The target is an L,D-TPase catalytic domain-containing protein from Bacillota, possibly just one domain of it: MNPIPQRKIMIRRSSRQIELYDGNQLLACYPCAVGKNATPTPLGNYAVSTKVINPGGAFGTRWLGLSLPDYGIHGTNKPSSIGTQASLGCIRMHNHHVEALYNQVGVGTPVVITE

The starting binder is a nanobody: EVQLVESGGGVVQPGRSLRLSCAASGFAIIVGTMHWVRQAPGKGLEWIGNIRMSGRTNYNPSLKSLVTISRDDSTNTLYLQMNSLRAEDTAIYYCARDEGGGGYLTGYFDYWGKGTLVTVSS

Computed backbone of the complex, before any changes:
Amino acid sequence: MNPIPQRKIMIRRSSRQIELYDGNQLLACYPCAVGKNATPTPLGNYAVSTKVINPGGAFGTRWLGLSLPDYGIHGTNKPSSIGTQASLGCIRMHNHHVEALYNQVGVGTPVVITE
Amino acid sequence: EVQLVESGGGVVQPGRSLRLSCAASGFAIIVGTMHWVRQAPGKGLEWIGNIRMSGRTNYNPSLKSLVTISRDDSTNTLYLQMNSLRAEDTAIYYCARDEGGGGYLTGYFDYWGKGTLVTVSS
């Protein structure tokens, strides 16, 4: 019998980090890009709403859609932007990092975006 | 490899309707925002409209009553329905994918189709 999943994604907008938790235990931390000052990534409590393999182009190798319409966590074809405020609001990750994250979370996983 | 292939163009009489298709491969059409644009002979590009990841559509106000954009996620295909066609609708029609993510669009497209010619002629 598998335990009830307690996984949660925390996105730290100010430090440009994505944290994966299982309950209170930090499992992984990945650098990310977030929205520019003019097009900020919205703070809030969301959930993974969709998962897509190979979205392609600017979205890289994986897409984890948020319950906030038109926003998601995704890969990139601009890896030099990771760690910066470069996007129009989505959260970018290195492709190998988002692939790892994709395999560890499901639709319904909480996603909290804070400073 | 990403490809966008438009089809459904041809010669059509004024006042008729036409449905264009844009078949996408190498990426999932439900991710990102897809646009239709056109270029009439000797003119610049004119934006027709888009469909967002959410399914919400937006249109060029001058064309809003004449066009409808839709997509079929199961066939990875984008559509443009055009009604009451006029001679000025003669153009090459392109589908394109916006580079933008999130609530904002760039207006710069990372993928373009080759276009399909629509000629409205009596």

Numbering runs sequentially along each chain, with no antibody scheme. The nanobody's CDR1 rests on a hydrophobic patch formed by target Val52, Pro55, Phe59 and Trp63, and CDR2 gathers around target Asp70. CDR3 stretches from the target's Pro55–Phe59 loop across to its Tyr71 and Leu88. All structures here are models, and every effect on binding comes from computation rather than experiment.

## Mutant 1: Gly103→Lys

Gly103 in CDR3 hydrogen-bonds to target Tyr71 through its backbone. The lysine mutant outperforms the starting design in silico and becomes the parent sequence. Lys103 only brushes Tyr71, but binder Ser54 gains a hydrogen bond to target Asp70, and binder Glu99 engages target Gly57 and Ala58. The benefit is probably indirect, through a resettling of the loop.

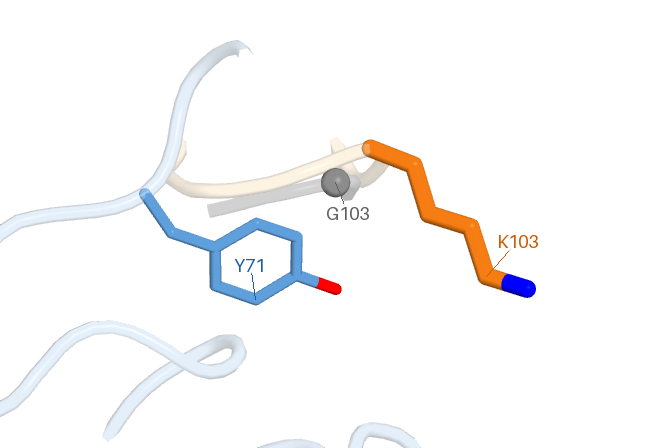
Gly103→Lys beside target Tyr71, with the old residue gray, the new one orange and target residues blue. The close-ups each come from a single predicted structure, whose polar contacts are dashed; a bond that most other predictions lack is treated as absent in the text.

## Mutant 2: Gly100→Phe

Gly100, also in CDR3, lies just within reach of target Phe59 and Leu88. With phenylalanine here, the design ranks far worse than the parent sequence. The ring packs against neither residue, while binder Glu99 loses its contacts with target Gly57 and the Ala58 backbone, and binder Met53 leaves Phe59. The bulk seems to displace its neighbours for no return.

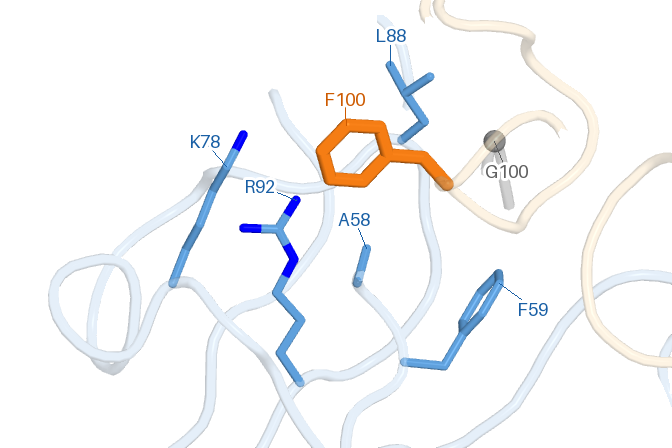
Gly100→Phe with target Ala58, Phe59, Lys78, Leu88 and Arg92.

## Mutant 3: Phe27→Thr

In CDR1, Phe27 lies against target Gly56. Threonine ranks about level with the parent sequence and is not kept. It contacts target Pro55 and hydrogen-bonds to the backbone of target Asn54. Binder Ala28 also gains packing on target Val52, while some CDR2 and CDR3 contacts lapse, so gains and losses may simply cancel.

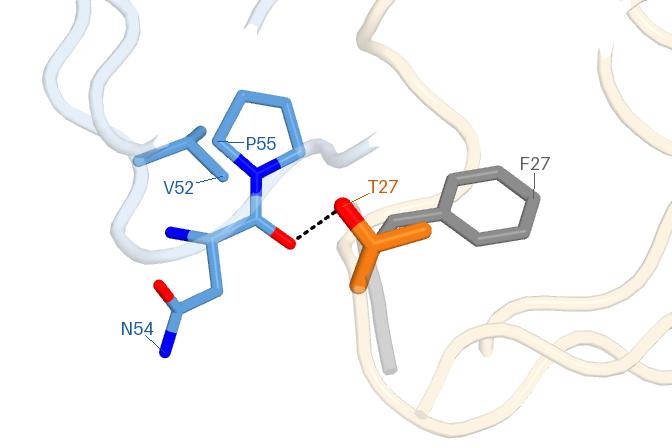
Phe27→Thr with target Val52, Asn54 and Pro55, the old binder laid onto the new pose.

## Mutant 4: Glu99→Asp

Glu99 of CDR3 runs along target Gly57, Ala58 and Phe59, hydrogen-bonding to the Ala58 backbone. The shorter acid underperforms in silico. Asp99 keeps its hold on Ala58 but no longer packs on either flanking residue, and binder Arg56 loses its salt bridge to target Asp70. Glutamate's extra methylene probably lets it cover more of the target loop.

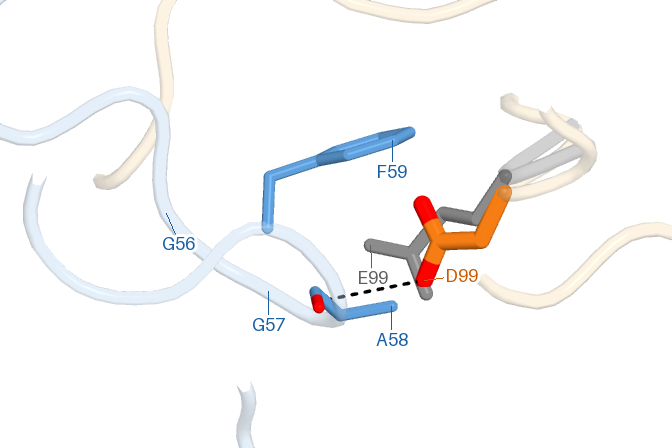
Glu99→Asp against target Gly56, Gly57, Ala58 and Phe59.

## Mutant 5: Gly102→Tyr

Gly102 in CDR3 makes a backbone-to-backbone hydrogen bond with target Asp70. Tyrosine ranks far worse, and the complex can no longer be modelled with confidence, so there are no new contacts to interpret. Such a close backbone approach may leave no room for a ring.

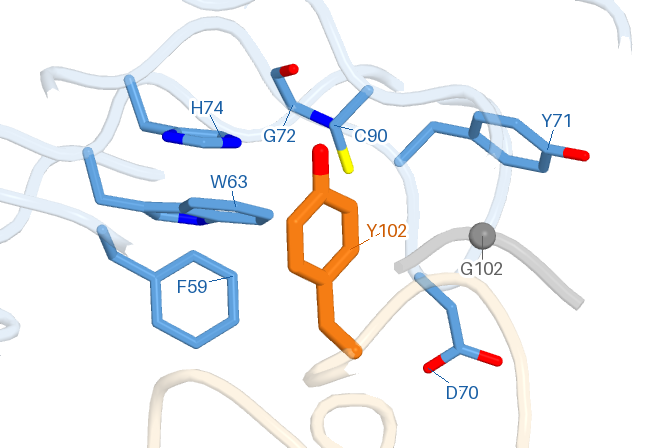
Gly102→Tyr laid onto the earlier design's pose, among target residues including Phe59, Trp63, Asp70, Tyr71, His74 and Cys90.

## Mutant 6: Phe27→Tyr

This mutation adds a hydroxyl to the CDR1 ring that rests on target Gly56. The mutant ranks worse than the parent sequence. Tyr27 merely grazes target Asn54 and Pro55, and binder Arg56 and Glu99 both lose contacts. Unlike threonine, tyrosine apparently gives up the original packing without finding a substitute.

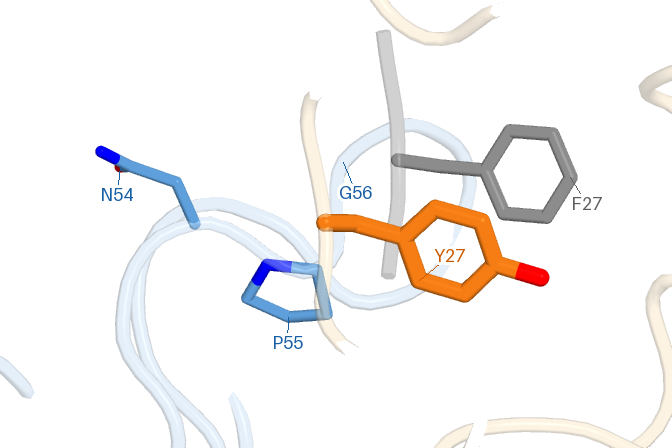
Phe27→Tyr near target Asn54, Pro55 and Gly56.

## Mutant 7: Arg56→Lys

Arg56 in CDR2 forms a salt bridge with target Asp70. Lysine leaves the ranking essentially unchanged, and arginine stays. Lys56 makes no persistent contact with the target, which suggests that this particular salt bridge contributes little.

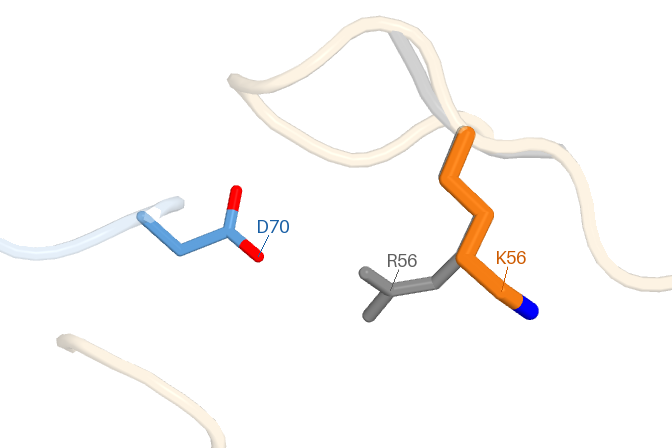
Arg56→Lys and target Asp70.

## Mutant 8: Arg52→Asp

Arg52, another CDR2 arginine, both packs against target Asp70 and pairs with its charge. The charge reversal underperforms by a wide margin in silico. No reliable pose emerges, but the likely cause is that an attractive ion pair has become two carboxylates facing each other.

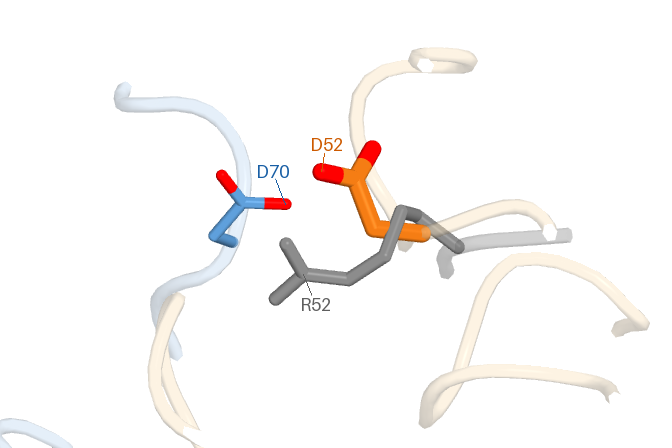
Arg52→Asp and target Asp70.

## Mutant 9: Gly101→Asp

Gly101 in CDR3 has only glancing contact with target Asp70, Leu88 and Cys90. Aspartate ranks better and joins Lys103 in the parent sequence.

Asp101 nestles among target Phe59, His74, Ser87 and Cys90, hydrogen-bonding to His74 and forming a salt bridge with target Arg92. Its backbone also pairs with the target backbone at Leu88, Gly89 and Cys90. Burying a carboxylate is costly unless partners replace the water it sheds, and this pocket appears to supply them. That probably outweighs the loss of backbone hydrogen bonds from binder Met53 and Ser54 to target Asp70.

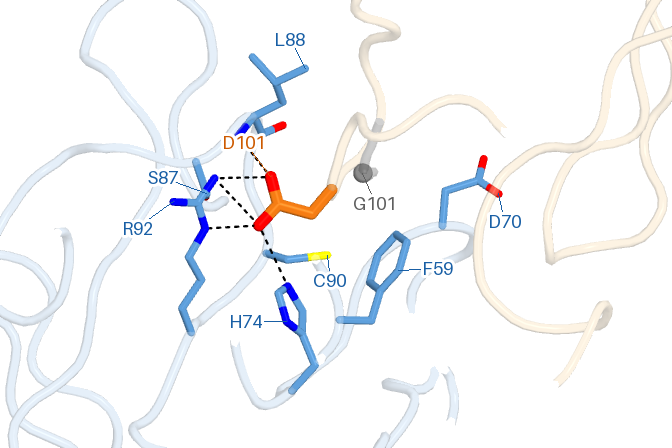
Gly101→Asp among target Phe59, Asp70, His74, Ser87, Leu88, Cys90 and Arg92.

## Mutant 10: Val31→Leu

Val31 of CDR1 sits on the hydrophobic patch of target Val52, Pro55, Phe59 and Trp63. Leucine ranks far worse than the parent sequence. It loses Phe59, binder Ile30 comes off Val52, and the backbone bonds from binder Gly26 and Ala28 to target Asn54 disappear. The longer side chain probably pushes CDR1 out of a close fit.

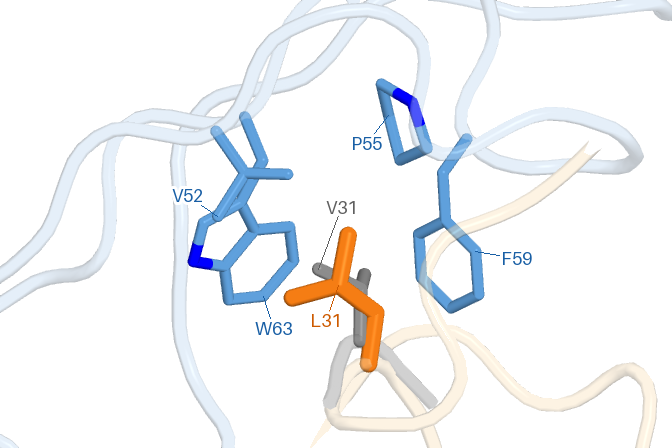
Val31→Leu against target Val52, Pro55, Phe59 and Trp63.

## Mutant 11: Leu105→Val

Leu105 in CDR3 only skims target Leu88. Valine performs about equally in silico and is not carried forward. It touches Leu88 just as lightly, so this side chain looks peripheral. Binder Met53 and Ser54 regain their backbone bonds to target Asp70, without evident benefit.

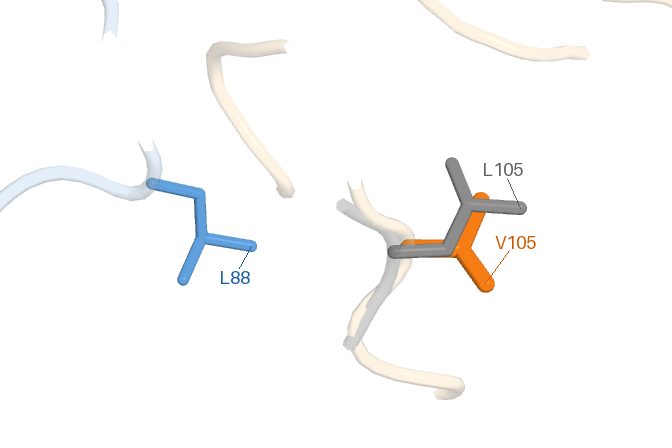
Leu105→Val near target Leu88.

## Mutant 12: Gly32→Leu

Gly32 in CDR1 makes faint contact with target Phe59. The leucine mutant ranks far worse and has no dependable pose. Contacts cannot explain this, though a glycine may matter for the space it leaves or the backbone angles it allows, even when it touches little.

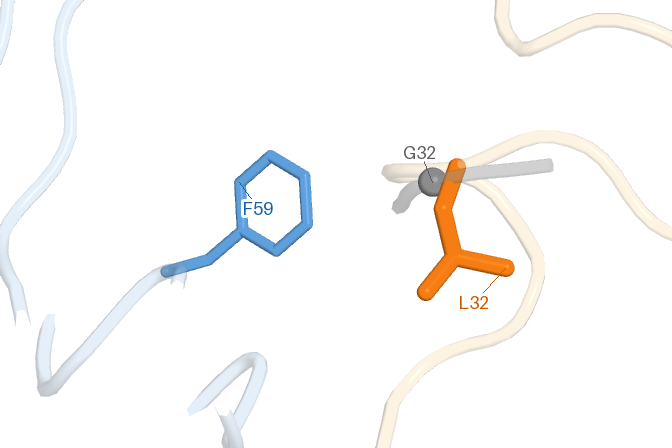
Gly32→Leu near target Phe59.

## Mutant 13: Gly100→Tyr

Binder Gly100, now next to Asp101, still lies at the fringe of target Phe59 and Leu88. Tyrosine underperforms heavily in silico. It does pack on Leu88, but contacts shift in all three CDRs, and salt bridges are lost from binder Arg56 to target Asp70 and from binder Glu99 to target Lys78. As with phenylalanine, the ring seems too large to fit without disturbing the interface.

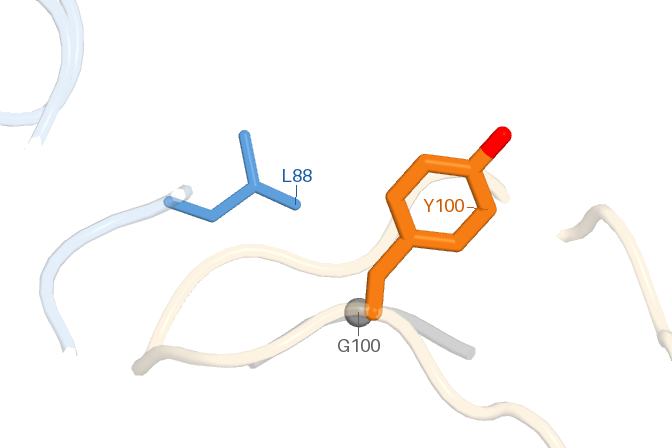
Gly100→Tyr beside target Leu88.

## Mutant 14: Gly102→Tyr

With Asp101 in place, binder Gly102 lightly touches target Asp70, Tyr71, Leu88, Gly89 and Cys90. In this background, tyrosine again ranks far worse. Tyr102 retains only a faint contact with Leu88, and binder Asp101 loses its hydrogen bond to target His74. A ring here probably prevents this stretch of CDR3 from seating.

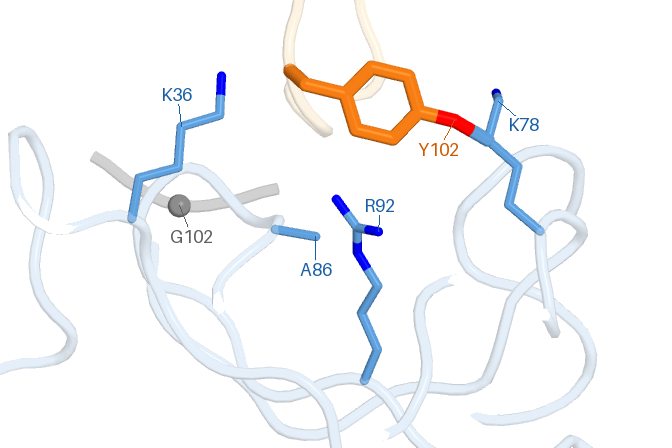
Gly102→Tyr with target Lys36, Lys78, Ala86 and Arg92, the old binder laid onto the new pose.

## Mutant 15: Ile30→Tyr

Ile30 in CDR1 leans on target Val52. The mutant ranks on a par with the parent sequence, which keeps isoleucine. Tyr30 makes the same contact and nothing else shifts, suggesting an open edge where extra bulk is tolerated but unused.

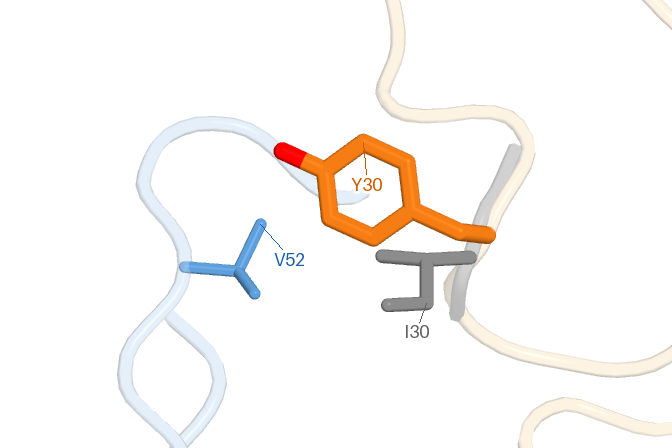
Ile30→Tyr beside target Val52.

## Mutant 16: Gly100→Thr

This mutation puts a β-branched side chain at binder Gly100, which scarcely reaches target Phe59 and Leu88. The mutant outperforms the parent sequence in silico and replaces it. Thr100 packs on Leu88, and binder Glu99 regains target Gly57. Binder Ala28 moves its backbone bond from target Asn54 to Pro55, while binder Gly26 and Arg97 lose bonds to that loop. Threonine seems large enough to reach Leu88 yet small enough to avoid the crowding inferred for the rings.

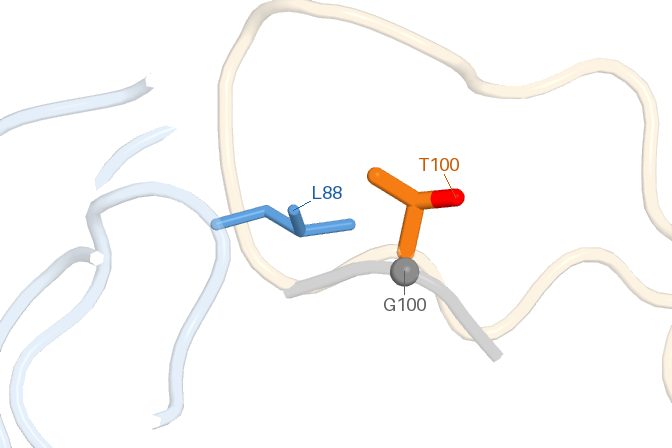
Gly100→Thr beside target Leu88.

## Mutant 17: Glu99→Asp

Now followed by Thr100 and Asp101, binder Glu99 covers target Gly57, Ala58 and Phe59 and bonds to the Ala58 backbone. Aspartate ranks worse here too. It preserves the hydrogen bond and the packing on Ala58 and Phe59 but misses Gly57, again pointing to side-chain length.

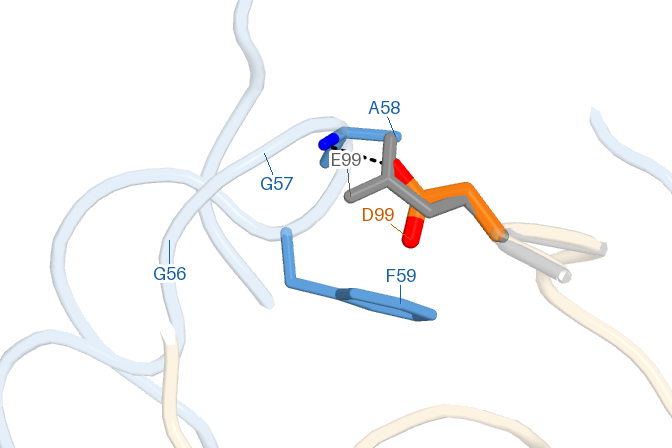
Glu99→Asp along target Gly56, Gly57, Ala58 and Phe59.

## Mutant 18: Glu99→Gly

Here the binder side chain lying along target Gly57, Ala58 and Phe59 is removed altogether. The mutant underperforms in silico. Gly99 barely reaches Ala58 and Phe59, and the hydrogen bond is gone. Binder Arg97 picks up bonds to the backbone of target Pro55 and Gly56, but these apparently cannot replace the glutamate.

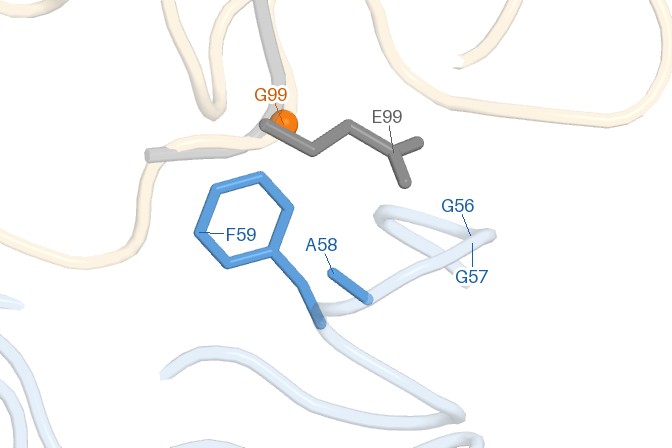
Glu99→Gly with target Gly56, Gly57, Ala58 and Phe59.

## Mutant 19: Arg52→Trp

Binder Arg52 still lies against target Asp70 and forms a salt bridge with it. Tryptophan ranks far worse than the parent sequence. The indole hardly contacts Asp70, and binder Ala28 and Glu99 lose their packing on target Pro55 and Gly57, respectively. Together with the aspartate result, this suggests that the position needs a well-placed positive charge.

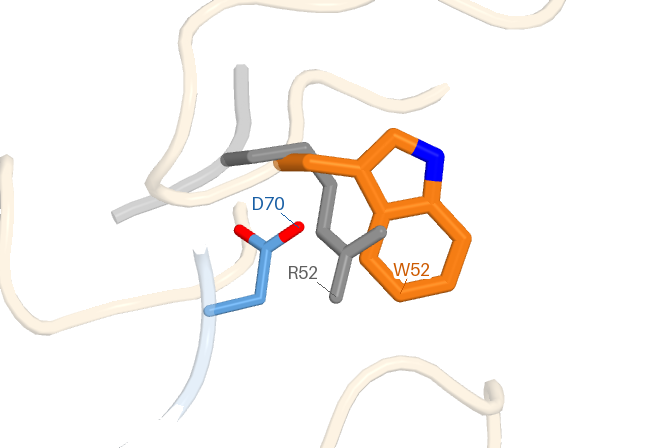
Arg52→Trp and target Asp70.

## The resulting design

The best design carries Gly100→Thr + Gly101→Asp + Gly103→Lys, all in CDR3. It ranks far better than the starting nanobody, and its interface is predicted with confidence.

Its sequence is: EVQLVESGGGVVQPGRSLRLSCAASGFAIIVGTMHWVRQAPGKGLEWIGNIRMSGRTNYNPSLKSLVTISRDDSTNTLYLQMNSLRAEDTAIYYCARDETDGKYLTGYFDYWGKGTLVTVSS

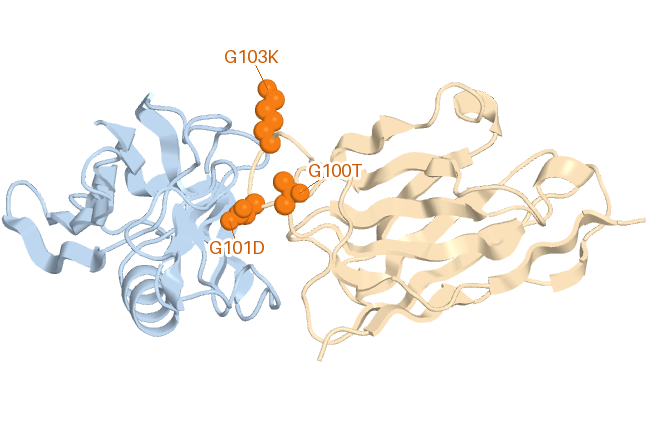
The final complex, with the target pale blue, the binder pale orange and the side chains from Gly100→Thr + Gly101→Asp + Gly103→Lys as orange spheres.

The predictions favor a CDR3 that places Asp101 against target His74 and Arg92, with its backbone paired to the target's Leu88–Cys90 stretch. Beside it, they prefer compact Thr100 on target Leu88, and the full length of Glu99 along target Gly57–Phe59. Binder Lys103, which ends up on target Tyr71, is preferred to glycine, perhaps for its effect on the loop. In the other CDRs, they favor positively charged Arg52 on target Asp70 and small, hydrophobic Val31 on the patch around target Phe59 and Trp63.

Binder positions 30, 56 and 105 tolerate the substitutions tried, and position 27 accepts threonine but fares worse with tyrosine. The changes to avoid, by these predictions, are aromatic rings at binder positions 100 and 102, leucine at 31 or 32, a shortened side chain at 99, and loss of the positive charge at 52.